The starting design is a 93-residue helical minibinder set against an NlpC/P60 domain-containing protein from Macrococcus.

Starting binder: DREAERFVRDFRRILRDALLRVVREMERRGLDVDDKERLMRAFARELRRELRRRGIDLRDVEDIAYNVAHMFFKENGLMDYWDVFERNFFRAQ

Target: MKKLLLAAVTSALVFTSVPTHDADAATKKTTTYKYKKNKKHKKYNSYNVASVARSIAANRVYVYGANNRYAVDCSAFAQQVMRAMGKSIPRTTYAQMAAGKRVYNPRPGDLVYFNGGSHVGVYIGNGRMVDALNPRAGVGERSIKYFYGTVTGYYRF

Here is the predicted structure of the unmutated complex.
Amino acid sequence: MKKLLLAAVTSALVFTSVPTHDADAATKKTTTYKYKKNKKHKKYNSYNVASVARSIAANRVYVYGANNRYAVDCSAFAQQVMRAMGKSIPRTTYAQMAAGKRVYNPRPGDLVYFNGGSHVGVYIGNGRMVDALNPRAGVGERSIKYFYGTVTGYYRF
Amino acid sequence: DREAERFVRDFRRILRDALLRVVREMERRGLDVDDKERLMRAFARELRRELRRRGIDLRDVEDIAYNVAHMFFKENGLMDYWDVFERNFFRAQ
């Protein structure tokens, strides 16, 4: 514990190109069951993404490591929104980034990652996202421009 | 804006440096850094000292500071310490 705590802080200082710790999935790994093709799949477009993300967000609280119908962390929230969009993505931010395609012209439905993968939000267009941020800010819509982190990139699934 | 971005950079650095100083001081004195309450209380005190030295009133930046600190704890695998830190730094004013 003692050496790990000091090493963790020192690592953050020295190796900016090294992937950061996957904060939201560190305690649990949840594998989404492999879905079946054509099972009541709704058509989603950029307009629907914002509505879906806002609807899910309205019924969730932020809890670190959580992934259920009441509580989510950032990557769990992204996973739930994407599943409603008919897409299965991994549980952790780093696994999500590895599975997605980096894009430079984002569109609604892409995921935006921050600080090397420490945070993720669902992009809904016009510089805005829906995300599960922390216990005070909760799960909701916010501006990417005023978010307190550095955009690592946008990823498409 | 530019002021918020500057504070974020500065506060991330302040968090990192203060925690390192406190951990190293506790180790030098033979104190147990696994004592979450002692570590986080010392960390909160050092952070307040640094903010005061820089002329930063936490009340003016509390929401930003909360978001930055929470992210710092996530980035560094310190979430087991978060509740104790939140109590000592954001609630014990």

Binder helix 1 lies along a hydrophobic target helix bearing Leu6, Val9 and Leu13. Binder helix 3 crosses target Ser118 and His119 and the target loops around Asn134, Arg136 and Tyr148. All structures and outcomes here are computed rather than measured, and real binding may differ. Each design derives from the template, the best design so far, and residues belong to the binder unless marked as the target's.

The model says p.Arg12Glu + p.Glu27Asp greatly weakens the interface. In helix 1, Arg12 only grazes target Asn115, as Glu27 does target Lys2 and Leu6. The new design cannot be placed reliably, which such marginal contacts do not explain.

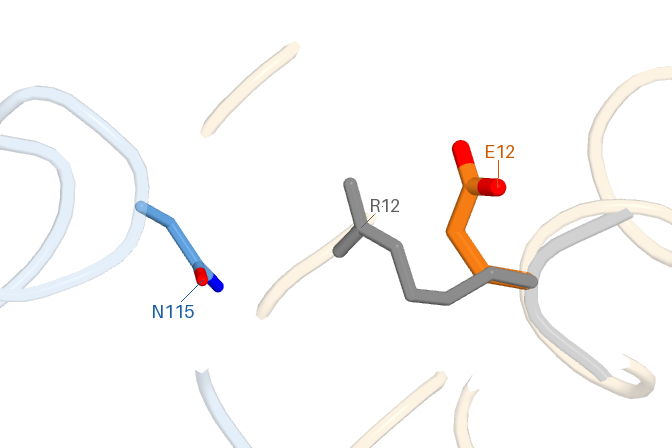
p.Arg12Glu is overlaid on the earlier pose near target Asn115, with the old side chain gray, the new one orange and the target blue. The close-ups each come from a single predicted structure, whose polar contacts are dashed; some don't hold up in repeat predictions, and the text doesn't count them.

Under p.Val33Phe + p.Tyr66Trp, predicted affinity moves sharply downward. Loop residue Val33 rests against target Lys2, and Tyr66 in helix 3 against target Asn134 and Arg136. Either larger ring may fit poorly, but no dependable pose emerges to show it.

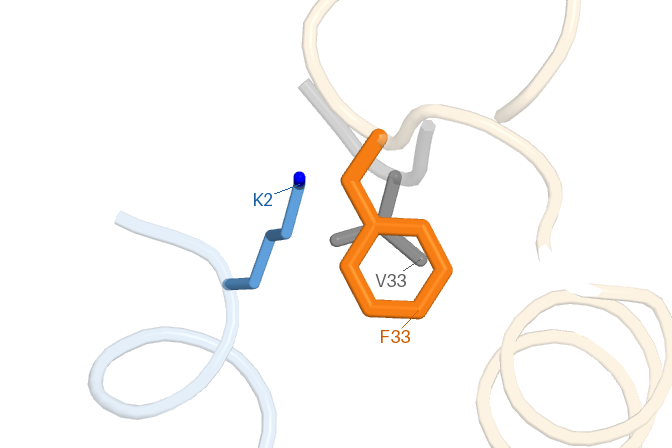
p.Val33Phe is overlaid on the earlier pose beside target Lys2.

Computationally, the binder carrying p.Val68Ile + p.Asn76Tyr + p.Met79Ser binds far less favorably than the template. Val68 sits lightly by target Tyr148, Asn76 skims the target helix, and Met79 in helix 4 covers target Tyr64. Serine may give up that cover, or tyrosine may crowd the helix; the new placement is too uncertain to tell.

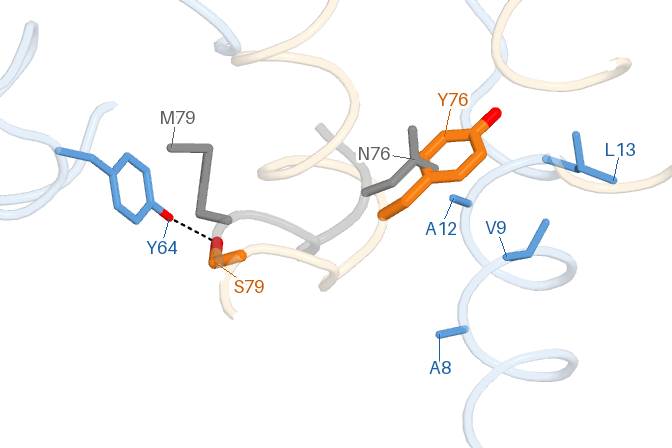
p.Asn76Tyr and p.Met79Ser appear with target Ala8, Val9, Ala12 and Tyr64.

The model says p.Arg16Pro + p.Asp17Gly + p.Ile64His + p.Tyr66Asp leaves the interface about as strong. Pro16 and Gly17 stay by target Leu13, and His64 adds a hydrogen bond to target Tyr148. Asp66 keeps target Arg136 but loses target Asn134, while Asp63 gains a salt bridge to that arginine. Gains and losses may cancel, and the template stands.

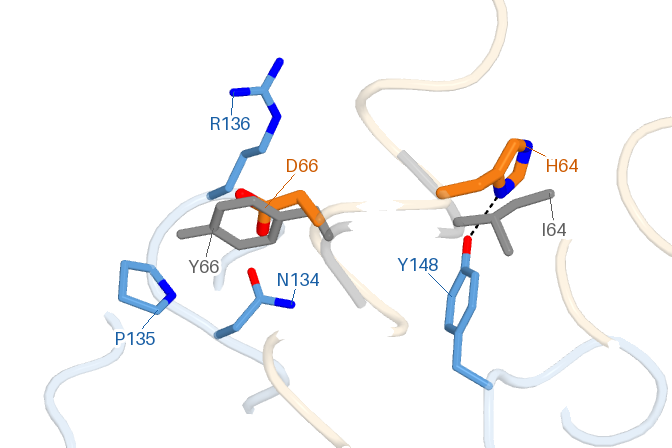
p.Tyr66Asp and p.Ile64His appear with target Asn134, Arg136 and Tyr148.

Under p.Glu5Arg + p.Val8Ala + p.Leu20Asn + p.Glu75Phe, predicted affinity moves upward. Arg5 just reaches target Lys145, Ala8 still meets target Tyr148, and Arg12 gains a hydrogen bond to that tyrosine's backbone. Asn20 keeps target Val9 but loses target Leu13. Phe75 trades a hydrogen bond to target Asn115 for packing against target Phe15 and Ser118. Credit cannot be divided here, and all four enter the template.

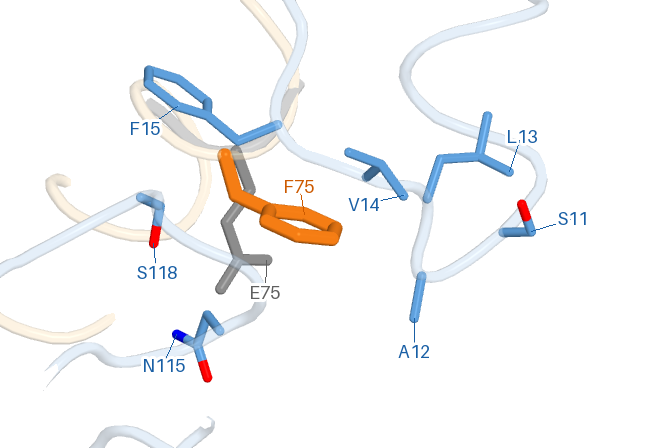
p.Glu75Phe is shown among target Phe15, Asn115 and Ser118.

Computationally, the binder carrying p.Asn20Leu + p.Phe75Glu binds far more favorably than the template, and replaces it. Glu75 recovers its hydrogen bond to target Asn115, suggesting that this polar site prefers a carboxylate, although Leu20, without a steady contact, may contribute too. Both are reversions, so the advance over the start belongs to Arg5 and Ala8 as a pair.

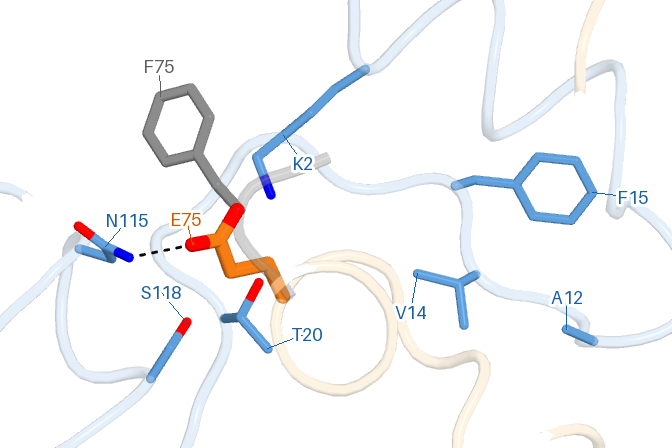
p.Phe75Glu is shown among target Phe15, Thr20, Asn115 and Ser118.

The model says p.Leu20Arg + p.Lys74Arg leaves interface strength about level. In a shifted pose, Arg20 hydrogen-bonds to the backbone of target Val9 and Ala12. Arg74 keeps lysine's bonds to target Ser118 and His119 and adds the backbone of target Leu133. The new bonds may only repay the cost of shedding water, and neither substitution is kept.

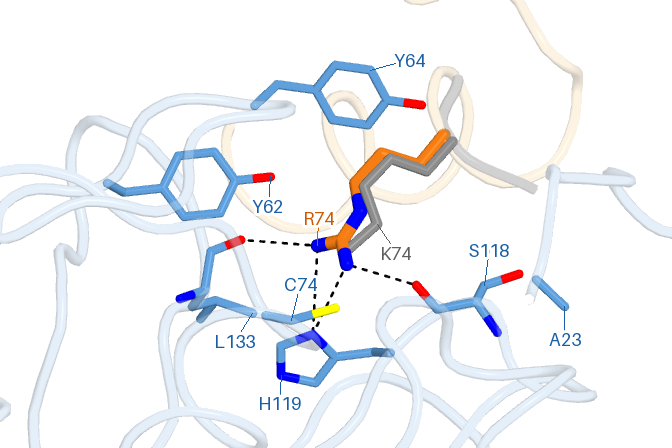
p.Lys74Arg appears with target Ser118, His119 and Leu133.

Under p.Ala4Leu, predicted affinity hardly moves. Leucine leans on target Tyr148 as alanine does, while Leu19 and Leu20 pick up target Leu13. Extra bulk at the start of helix 1 seems tolerated but unnecessary, and Ala4 stays.

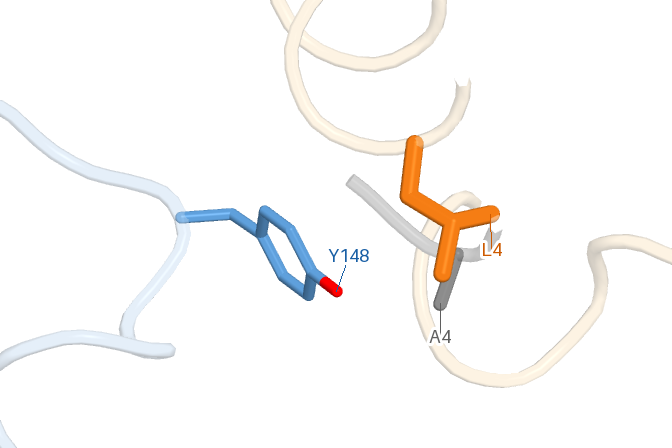
p.Ala4Leu is shown beside target Tyr148.

Computationally, the binder carrying p.Val61Tyr binds more favorably than the template. Neither side chain at this helix 3 position steadily touches the target, so the effect is presumably indirect. The binder resettles, bringing Asn67 against target Leu133 and giving Glu75 a hydrogen bond to target Ser118, while Ala8 leaves target Tyr148 and Lys74 loses its bond to target His119. Tyr61 is carried forward.

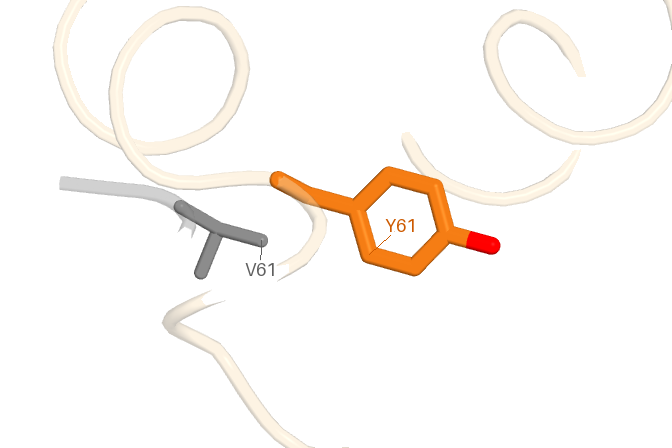
p.Val61Tyr is shown with no target residue near enough to draw.

The model says p.Leu19Tyr + p.Asp34Glu + p.Ile64Phe weakens the interface. Tyr19 loses leucine's hold on target Leu13, and loop residue Glu34 leaves target Lys2. Phe64 stays on target Tyr148, but in the altered pose Ala4 parts from that ring and Val23 from target Leu6. A loosened helix 1 may be the cause.

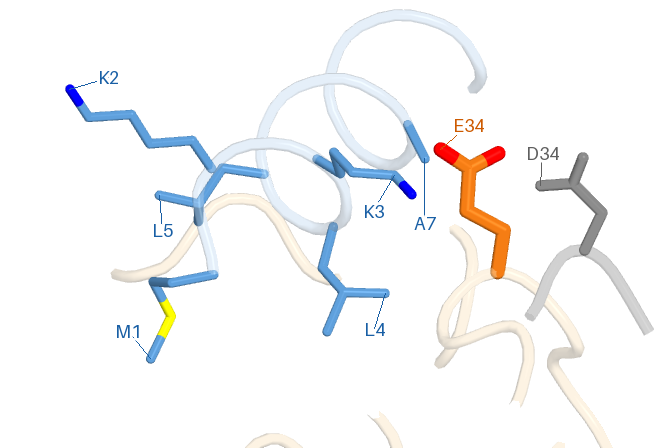
p.Asp34Glu appears with target Met1, Lys2 and Ala7.

Under p.Tyr66Glu, predicted affinity moves steeply downward. The ring lying against target Asn134 and Arg136 is gone, and no credible pose remains. Lost packing is a plausible cause, yet aspartate here is tolerated alongside other substitutions in an earlier template, so the need for tyrosine appears to depend on context.

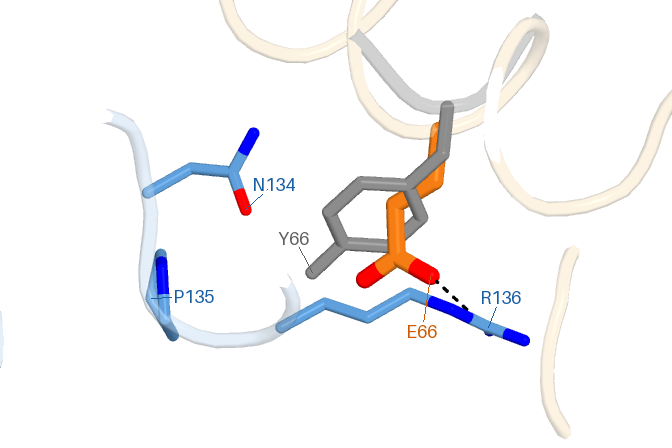
p.Tyr66Glu is shown beside target Asn134, Pro135 and Arg136.

Computationally, the binder carrying p.Val23Leu + p.Asp32Ala + p.Asn67Gln binds more favorably than the template. Leu23 keeps target Leu6 and extends to target Val9, while loop position 32 has no steady contact either way. Gln67 exchanges a hydrogen bond to target Asn134 for bonds to the backbone of target Tyr146 and Tyr148, and Arg5 gains the backbone of target Phe147. Longer reach at 23 or 67 may explain the gain. All three join the template.

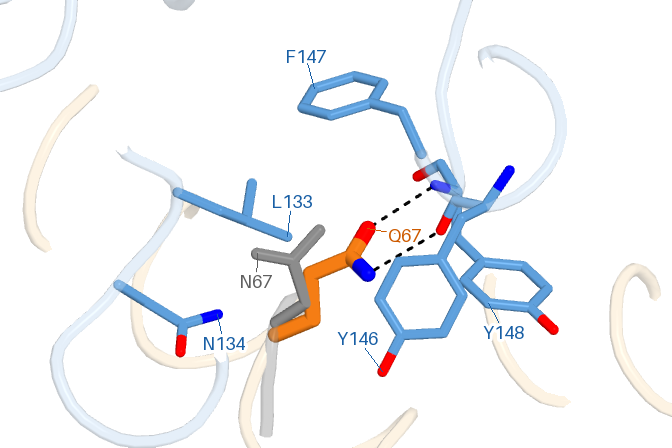
p.Asn67Gln appears with target Leu133, Asn134, Tyr146 and Tyr148.

The model says p.Leu20Trp + p.Leu23Ile + p.Val68Tyr + p.Lys74Glu greatly weakens the interface. Trp20 keeps leucine's partners, but Ile23 loses target Leu6. Glu74 bonds to target Tyr62 in place of the backbone of target Ser118, to which a carboxylate cannot donate. Tyr68 bonds to the backbone of target Tyr148 and Gly149 as the binder shifts and Arg5 and Ala8 leave that loop, perhaps displaced by the new ring.

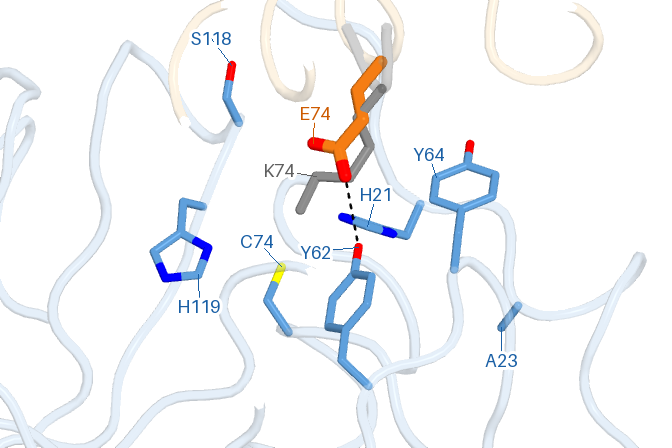
p.Lys74Glu is shown among target Tyr62, Tyr64 and Ser118.

Under p.Ala4Pro + p.Ala8Leu + p.Leu23Ile + p.Phe72Ile, predicted affinity moves downward. Leu8 and Ile23 retain the old contacts, but Pro4 leaves target Tyr148 and Ile72 scarcely reaches target Leu13, which phenylalanine covers. Arg5 also loses its bonds to the backbone of target Lys145 and Phe147, possibly because proline or the bulkier Leu8 disturbs its seating.

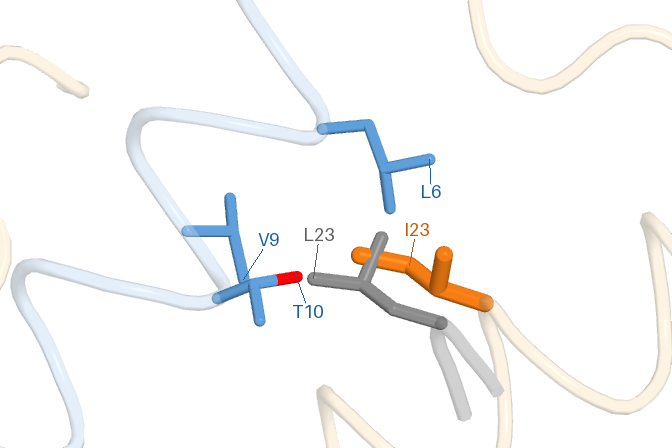
p.Leu23Ile appears with target Leu6, Val9 and Thr10.

Computationally, the binder carrying p.Arg16Thr + p.Gln67Gly + p.Asn76Asp binds far less favorably than the template. Position 16 remains peripheral, and Asp76 slips off target Leu13 as the pose changes. Glycine removes Gln67's bonds to the backbone of target Tyr146 and Tyr148 and may soften helix 3. That loss and a charge beside the hydrophobic target helix could both matter.

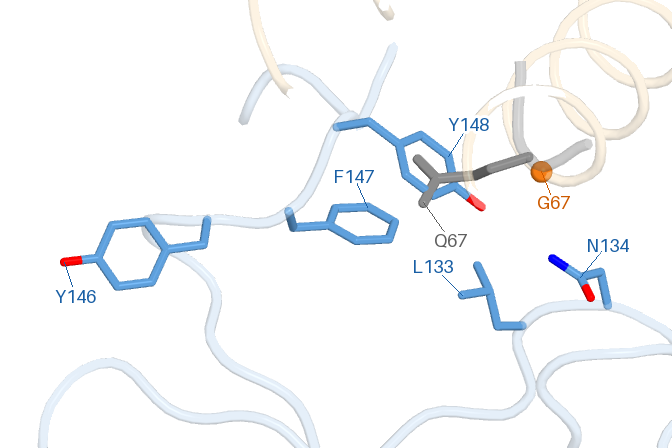
p.Gln67Gly is shown among target Leu133, Tyr146 and Tyr148.

The model says p.Arg16Met + p.Glu27Asp + p.Ile64Tyr + p.Met79Phe severely weakens the interface. Met16 takes up target Leu6 as the shorter Asp27 loses it, position 64 moves from target Tyr148 to target Tyr146, and Phe79 stays on target Tyr64. The repositioning costs Arg5 its bond to target Phe147 and Leu19 its contact with target Leu13, which suggests a poorer seat for helix 1.

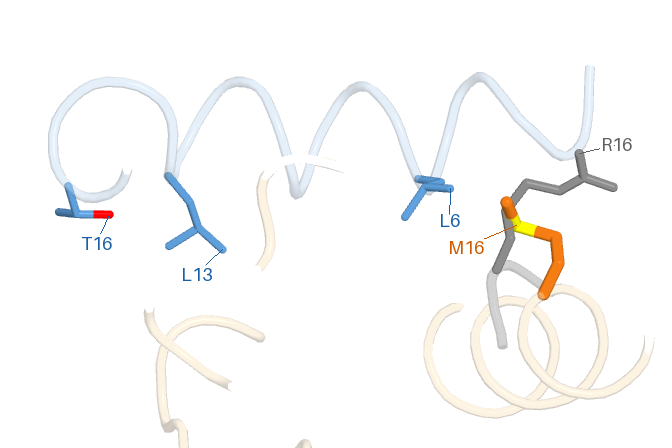
p.Arg16Met appears with target Leu6, Leu13 and Thr16.

Under p.Glu62Asp, predicted affinity stays about where it is. The shorter acid in helix 3 preserves the salt bridge to target Arg136, so charge seems to matter more than length. Some packing by Leu19, Glu27 and Lys74 lapses without evident cost, and the template keeps Glu62.

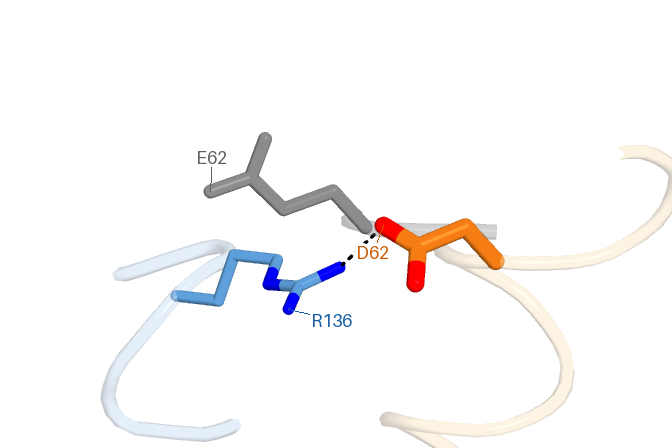
p.Glu62Asp is shown beside target Arg136.

The best design overall carries p.Glu5Arg + p.Val8Ala + p.Val23Leu + p.Asp32Ala + p.Val61Tyr + p.Asn67Gln. Its interface is confidently modelled, and it is predicted to bind far better than the start.

Final binder: DREARRFARDFRRILRDALLRVLREMERRGLAVDDKERLMRAFARELRRELRRRGIDLRDYEDIAYQVAHMFFKENGLMDYWDVFERNFFRAQ

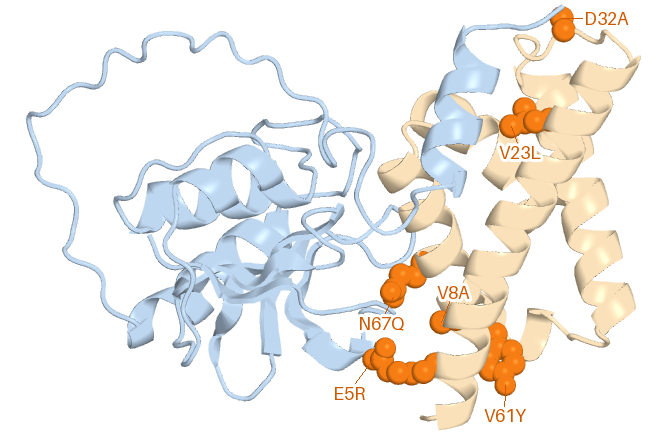
The final complex shows the target in pale blue and the binder in pale orange, with side chains that differ from the start as orange spheres.

The predictions favor a binder that surrounds target Tyr148, with alanines at 4 and 8 and Ile64 against the ring, and the long donors Arg5 and Gln67 reaching the nearby target backbone. Along target Leu6, Val9 and Leu13, they favor a nonpolar face of leucines at 19, 20 and 23, joined by Phe72. Helix 3 does best with an acid at 62 for target Arg136, a positive donor at 74 for the backbone of target Ser118, and Glu75 for target Asn115. Tyr66 covers target Asn134 and Arg136, Met79 covers target Tyr64, and Tyr61 seems to help indirectly. His70 and Met71 also line the interface but remain untested.

The predictions disfavor a lone swap of Tyr66 for glutamate, along with designs that pull Arg5 off its target loop, strip the side chain from 67, reverse the charge at 74, or put tyrosine at 19, 64, 68 or 76. Most of these preferences come from grouped substitutions, so each is less certain for a single position than for the design as a whole.